# A minibinder against a ketosteroid isomerase-related protein

The starting design is a 63-residue minibinder that rests a loop and its neighbouring strands against a ketosteroid isomerase-related protein from Nitratireductor.

Starting design: GKIKPDFDEMIDAALKSGDELKYVVDLPKIPLLNFYIGNVMFRPKYDEEKDETILYVTPLKKQ

Target: MSQLETRSLVERFLTALNAADWDAATTLVAEDAAIDLPGEERVIGADKLHWYLGQTGRQYRFHVSDLEILVSESGVRAAAEFTLTRNYVDSSDLPEQIRGQSVALQGAIMFEVDDGKITRMTRYERPAE

The predicted pose of the binder on its target:
Amino acid sequence: MSQLETRSLVERFLTALNAADWDAATTLVAEDAAIDLPGEERVIGADKLHWYLGQTGRQYRFHVSDLEILVSESGVRAAAEFTLTRNYVDSSDLPEQIRGQSVALQGAIMFEVDDGKITRMTRYERPAE
Amino acid sequence: GKIKPDFDEMIDAALKSGDELKYVVDLPKIPLLNFYIGNVMFRPKYDEEKDETILYVTPLKKQ
Repeated sequence: MSQLETRSLVERFLTALNAADWDAATTLVAEDAAIDLPGEERVIGADKLHWYLGQTGRQYRFHVSDLEILVSESGVRAAAEFTLTRNYVDSSDLPEQIRGQSVALQGAIMFEVDDGKITRMTRYERPAE
Repeated sequence: GKIKPDFDEMIDAALKSGDELKYVVDLPKIPLLNFYIGNVMFRPKYDEEKDETILYVTPLKKQ
């Protein structure tokens, strides 16, 4: 893939996430993609990611801002850096300390891509300072 | 046995120890995703067989 194609793929993926359009986001992810999320066991494939994103929606709405995308010379690797804001639902099912709260994280995702699909995703994050 | 989480105490203990701590806690039975309070990550894991949640409390480095 070219650098421009890879940048476009990553941009479309993050745009779909910001729209809470899990179908659009996971259409861009390979069926066997390896997905590593902070503190979680590895998730395999677009269908598992779709399920995971659905779980996030039960607990918070999130928004990606301050986006910077870097693409490797070959175009097969990319990185996104961003601010991730989580707005937790006001639900008695959540701990009071996060219930209805807005939490900001500094985040990054490392991508591998092939044949127009994301094949590997590793997310890193820490509380914003 | 199970305890009700005292997040202030858990944060203090984890930051002072510098290590991940583990508690058996009385939290709602829903599968909670990881969350942060200050510089501490909380990872709840529900055990359906025992009807209890194990809460992993991990201090994050400031640097």

Every structure and binding outcome here is computed; none comes from an experiment.

In the binder's loop, P28 and I30 lie against target D93, L32 meets target P95, and L33 rests on a target helix at Q55, T56 and Q59. On the binder's second strand, F35 covers target P95 and I98, while Y36 lies against target L105, E125 and P127. Binder F7, from the first helix, and R43, from the third strand, also reach the target.

Each design is built from the best design so far and compared with it, and its substitutions are kept only if it ranks higher. Substitutions are always in the binder, and target residues are marked as such.

## The strands and the adjoining loop

Q: What do F35K and R43D do to the starting design?

A: They are predicted to weaken binding greatly. F35 had covered target P95 and I98, and R43 had rested on target G39, but the variant cannot be placed reliably. Lysine probably suits that nonpolar patch poorly, and aspartate may be repelled by nearby target E40.

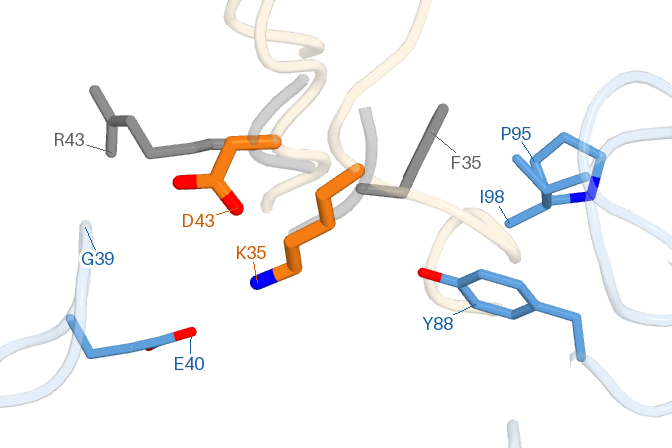
F35K and R43D laid onto the earlier pose near target G39, E40, P95 and I98, with old side chains gray, new ones orange and target residues blue. In every panel, a dashed line is a polar contact in that particular model; the text goes by what most predictions agree on, which may be fewer bonds.

Q: How does a design with F7Y, P31T and N34P fare?

A: It ranks higher, and all three are kept. Y7 retains contact with target P95 and Q97, and T31 preserves the backbone hydrogen bond to target Q59. Position 34 trades a hydrogen bond to the target P38 backbone for contact with target G39 and E40. L33 gains target Y52, while P28 and L32 lose their contacts. Proline may stiffen the loop usefully, but its effect is not isolated.

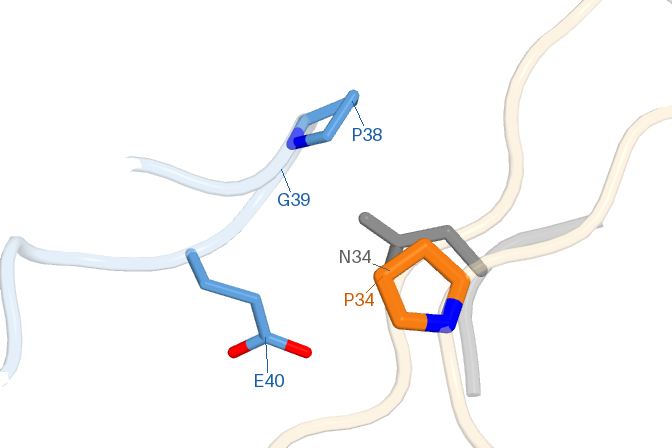
N34P beside target P38, G39 and E40.

Q: What follows from D8T, K45I and L60F?

A: Computed binding stays about level, so none is kept. F60 adds target R126 to the existing contact with target P127, and L32 regains target P95. Meanwhile, I45 gives up a salt bridge to target E40, and T8 loses a faint contact with target Q97. Gains and losses may cancel.

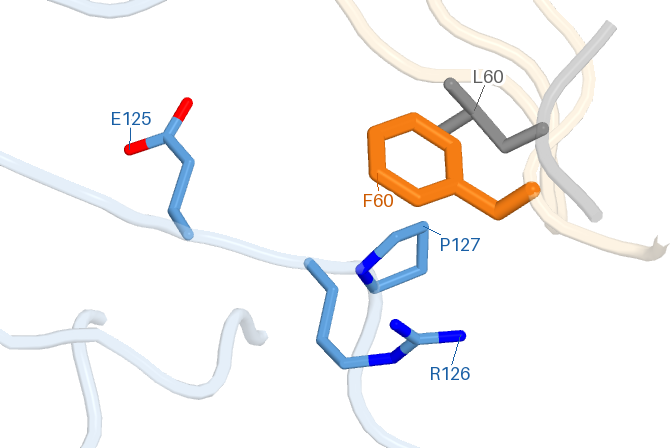
L60F beside target E125, R126 and P127.

Q: What is the effect of F35D, Y36E and L60Y?

A: This design ranks far lower, with no dependable placement on the target. It removes the ring covering target P95 and I98, along with the tyrosine that hydrogen-bonds to target E125. Carboxylates are costly to bury, and E36 would face a like charge, either of which could explain the drop.

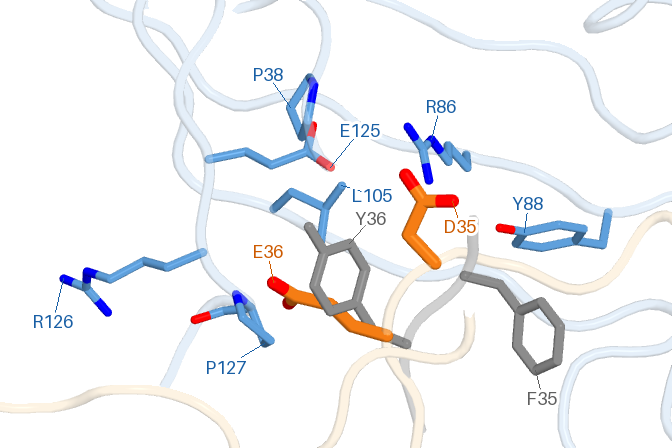
Y36E and F35D laid onto the earlier pose near target Y88, L105, E125 and P127.

Q: What happens with D26K and P34V?

A: The pair is predicted to strengthen binding and is carried forward. Position 34 leaves target G39 and E40 and makes a backbone hydrogen bond to target R86. P28 and L32 return to target D93 and P95, respectively. The loop may settle differently with valine. Position 26 has no lasting contact before or after, though its charge reversal could suit the acidic target surface from a distance.

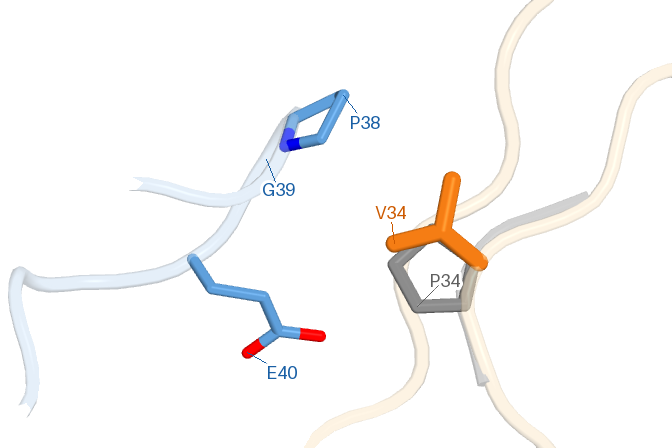
P34V near target P38, G39 and E40.

Q: How do V34P and R43Y change the prediction?

A: Computed binding goes down. P34 exchanges the bond to target R86 for contact with target E40. Where R43 sat against target G39, tyrosine only brushes that loop, and K45 loses its bonds to target G39 and E40. Removing a positive charge beside an acidic loop may contribute.

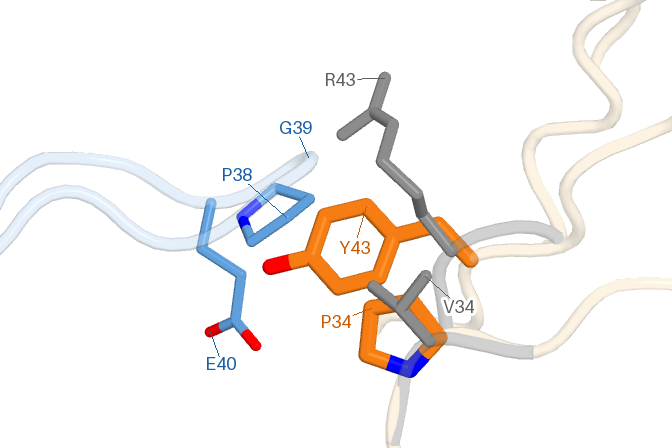
V34P and R43Y beside target P38, G39 and E40.

Q: Where does a design with P28F, I30Y and Y36N rank?

A: It ranks much lower. F28 still meets target D93, but Y30 leaves it and only grazes target R58. N36 keeps the hydrogen bond to target E125 yet loses the ring's packing against target L105, E125 and P127, suggesting that the bond alone is insufficient. Elsewhere, V34 gains target E40, K45 switches to target E41, and T31 loses its bond to target Q59.

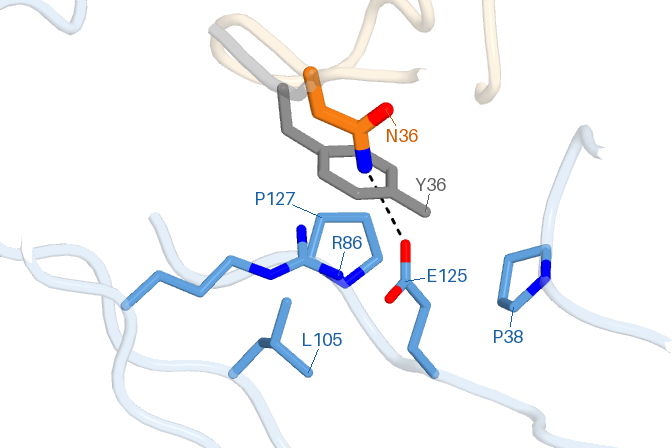
Y36N among target L105, E125 and P127.

Q: What comes of I30A, L32M and I37S?

A: They are expected to reduce affinity. M32 maintains contact with target P95, but the smaller A30 and S37 scarcely reach their partners, target D93 and Q97. K45 also loses its bonds to target G39 and E40. The shorter side chains probably leave the surfaces less closely fitted.

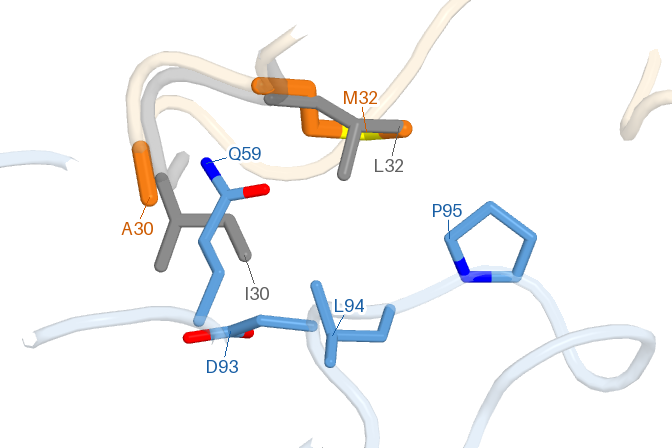
L32M and I30A near target D93, L94 and P95.

## Around the target's P38–E41 and D93–I98 loops

Q: What do V34P, M41F and P44R do together?

A: They are predicted to boost binding, and all are adopted. F41 lies against target P38 and G39, which methionine hardly reached. R44 forms a salt bridge with target E40 from a previously unengaged position, as K45 loses its bonds to that loop. P34 trades target R86 for target G39 and E40. Since V34P also appeared in a lower-ranked design, the ring and salt bridge are the likelier contributors, though neither is tested alone.

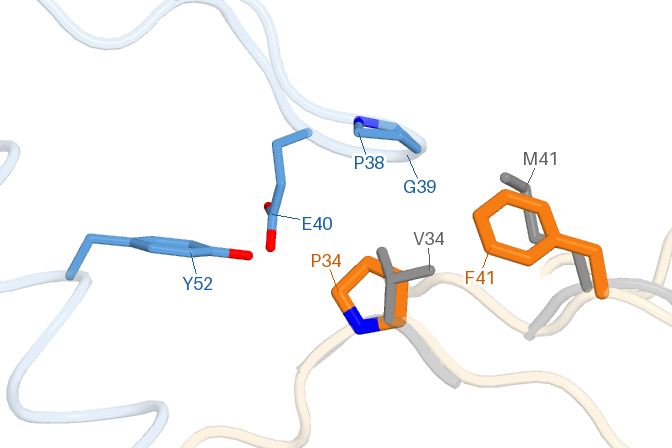
V34P and M41F beside target P38, G39, E40 and Y52.

Q: How does the design respond to L32K and F41L?

A: Computed binding falls sharply. K32 leaves target P95 and only skims target Q59, while L41 loses the ring's contact with target P38 and G39. P28 and I30 part from target D93, and T31 loses its backbone bond. A charge at position 32 may unsettle the whole loop.

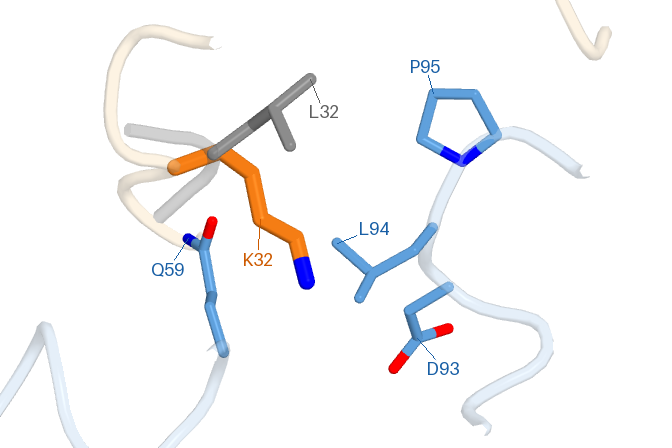
L32K near target Q59, D93 and P95.

Q: What is predicted for I30N and R43Q?

A: A large loss of affinity is expected. Positions 28 and 30 both lose target D93, and Q43 retains little of arginine's contact with target G39. Although aspartate is charged, isoleucine may fit against it better than polar asparagine does. The lost positive charge at position 43 could matter too.

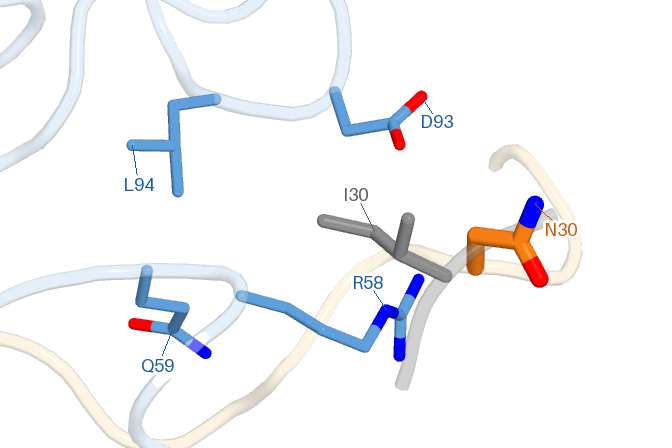
I30N near target R58, Q59 and D93.

Q: How do Y7F, P34I and R44L fare?

A: They rank far lower. F7 still meets target P95 and adds target Q97, but L44 cannot form the salt bridge to target E40, and I34 moves from target G39 and E40 to target R86 and Y88. The binder shifts: T31 exchanges target Q59 for target W51 and Q55, D8 loses its hydrogen bond to target Q97, and L33 loses target Y52. The new contacts apparently do not repay those displaced.

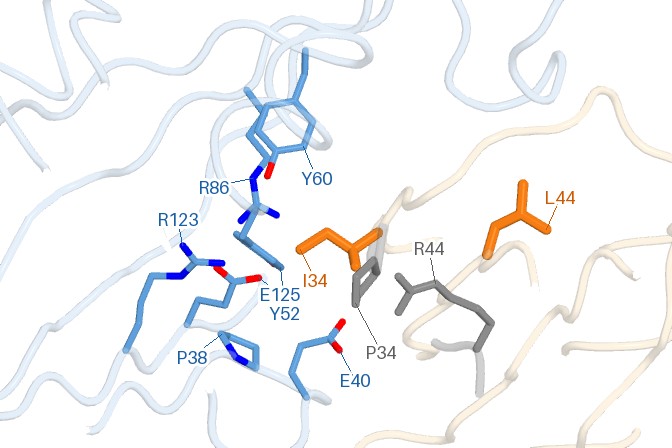
P34I and R44L with target P38, E40 and R86.

Q: What results from Y7I and F41L?

A: The pair is predicted to diminish binding. I7 holds target P95 and adds target Q97, and I37 gains target I98. However, L41 again has no sustained contact with target P38 or G39. A flat ring may cover this proline–glycine surface better than a shorter, branched side chain.

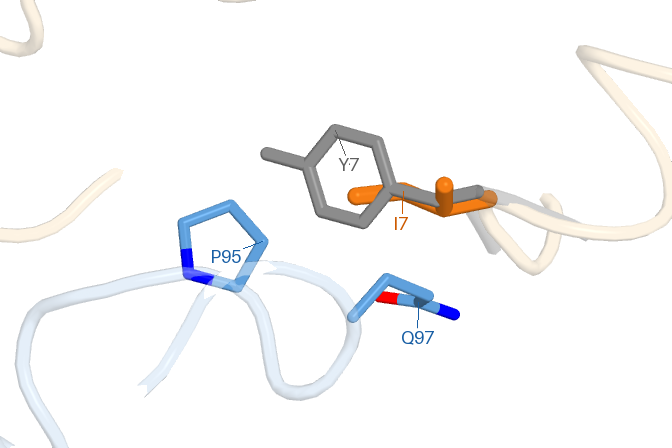
Y7I beside target P95 and Q97.

Q: What happens with P28Y, P34H and I37W?

A: Computed binding drops steeply, and no trustworthy bound arrangement emerges. The replaced residues had lain against target D93, G39, E40 and Q97. Bulky rings may crowd these sites, and removing the prolines may loosen the loop, but the contacts cannot settle the cause.

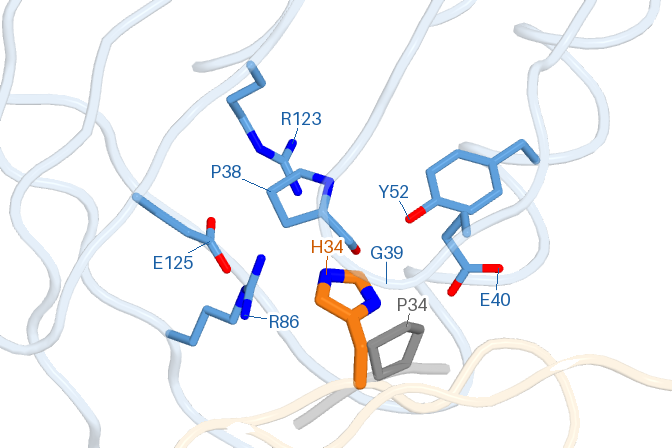
P34H near target P38, G39, E40 and R86.

Q: How does a design with P28M, F41H and K45Q compare?

A: It ranks lower. M28 loses target D93, and H41 only brushes target G39, where phenylalanine also covered target P38. Position 45 stays at the fringe of target E41. Histidine's smaller, more polar ring seems a poor stand-in, though the loss at position 28 may share responsibility.

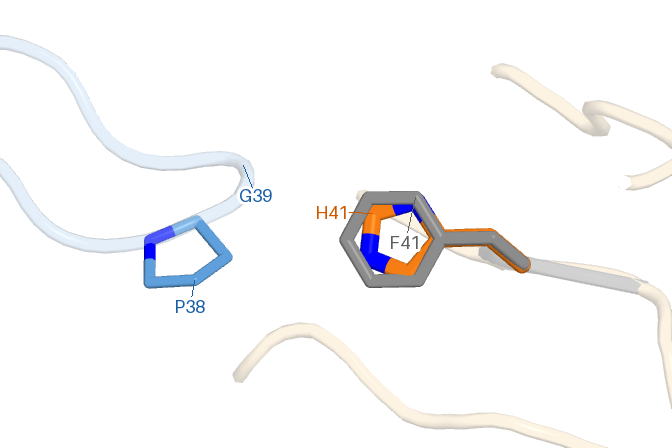
F41H beside target P38 and G39.

## The binder's L32–Y36 segment

Q: What is the effect of L32Q and Y36H?

A: They are expected to reduce affinity greatly, and the binder's placement becomes uncertain. Glutamine puts a polar amide where leucine met target P95. Histidine is shorter than tyrosine and may be unable to span target L105 and P127 while bonding to target E125.

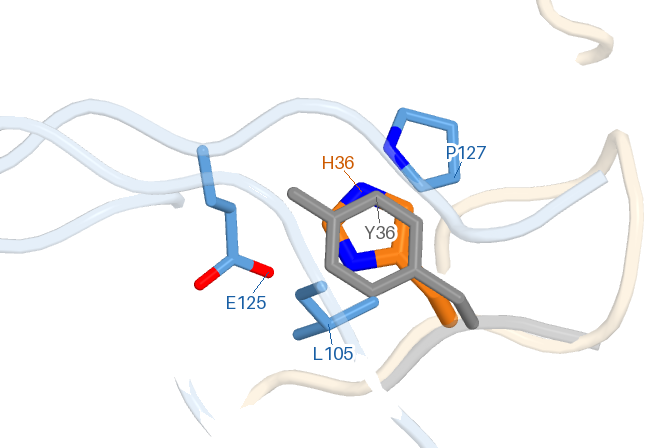
Y36H among target L105, E125 and P127.

Q: Where do Y7H, L32K and F35N leave the design?

A: It ranks far below the best design so far and has no convincing position on the target. All three original residues lay against target P95, with F35 also covering target I98. Making them more polar together probably dismantles the hydrophobic cluster around that proline.

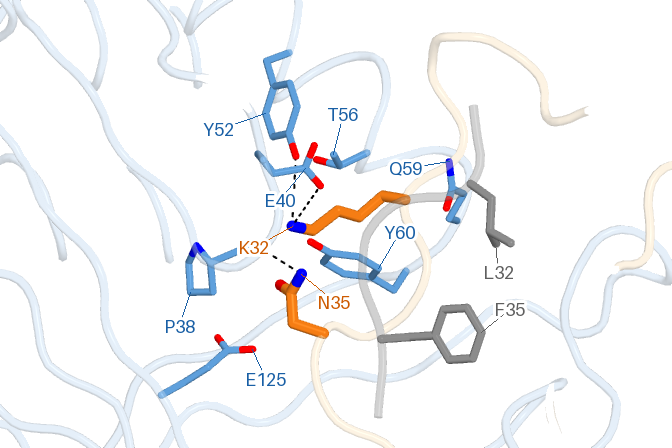
L32K and F35N with target Y52, T56, Q59 and Y60.

Q: What do L32F, L33T and P34V do?

A: They are predicted to weaken binding severely. L33 had spanned target Y52, Q55, T56 and Q59, with a backbone bond to the last; T33 merely grazes target Q59. F32 moves from target P95 to target Y52 and T56, and V34 leaves target G39 and E40 for faint contact with target R86 and Y88. Shape, as well as hydrophobicity, seems to matter here.

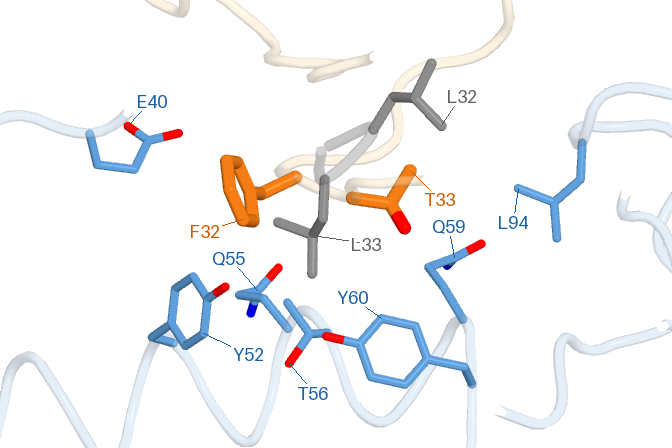
L33T and L32F near target Y52, Q55, T56 and Q59.

Q: What follows from L32N, R43H and K45N?

A: Computed binding goes down by a wide margin. N32 leaves target P95 for target Q59 and L94 and hydrogen-bonds to the target D93 backbone. P28 and I30 lose target D93, and L33 loses target Y52. H43 and N45 keep their predecessors' contacts but carry less positive charge. The new hydrogen bond apparently cannot offset these losses.

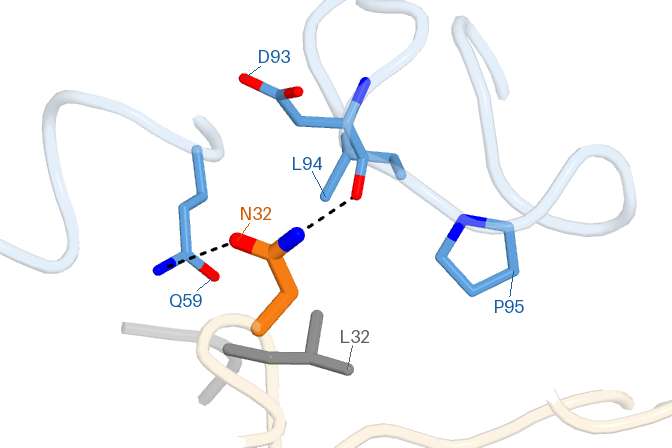
L32N among target Q59, D93, L94 and P95.

## The whole interface

The best design overall carries F7Y, D26K, P31T, N34P, M41F and P44R. It ranks far above the start, and its interface is predicted with confidence.

Final design: GKIKPDYDEMIDAALKSGDELKYVVKLPKITLLPFYIGNVFFRRKYDEEKDETILYVTPLKKQ

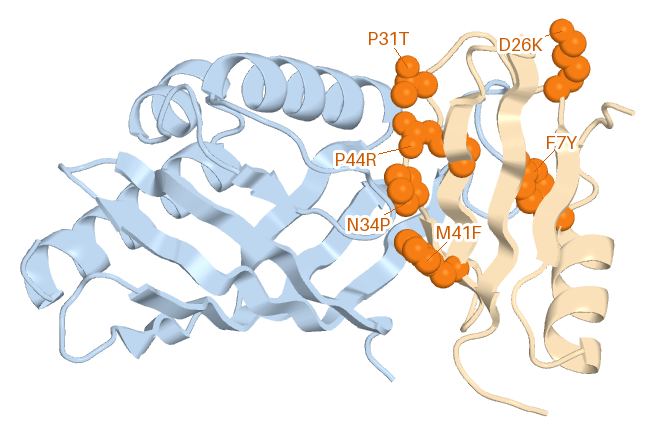
The final complex, with the target pale blue, the binder pale orange and side chains that differ from the start as orange spheres.

Because substitutions always come in groups, preferences at single positions are inferences. The predictions favor a largely hydrophobic central segment: L32 against target P95, L33 on the target helix, F35 over target P95 and I98, and Y36 supplying both a ring and a hydrogen bond at target E125. Backbone bonds from T31 and L33 to target Q59 accompany this packing, supported by compact nonpolar residues: P28 and I30 at target D93, and I37 at target Q97.

Along target P38 to E40, the predictions favor phenylalanine at binder position 41 and arginines at 43 and 44, the latter pairing with target E40. Proline and valine at binder position 34 each appear in higher-ranked designs, so that choice seems to depend on context. Tyrosine serves at position 7, and position 60 appears to accept leucine or phenylalanine.

The predictions argue against charged or small polar replacements in the central segment, a bulky ring at position 32, shrinking positions 30, 37 or 41, and removing the arginines beside the target's acidic loop.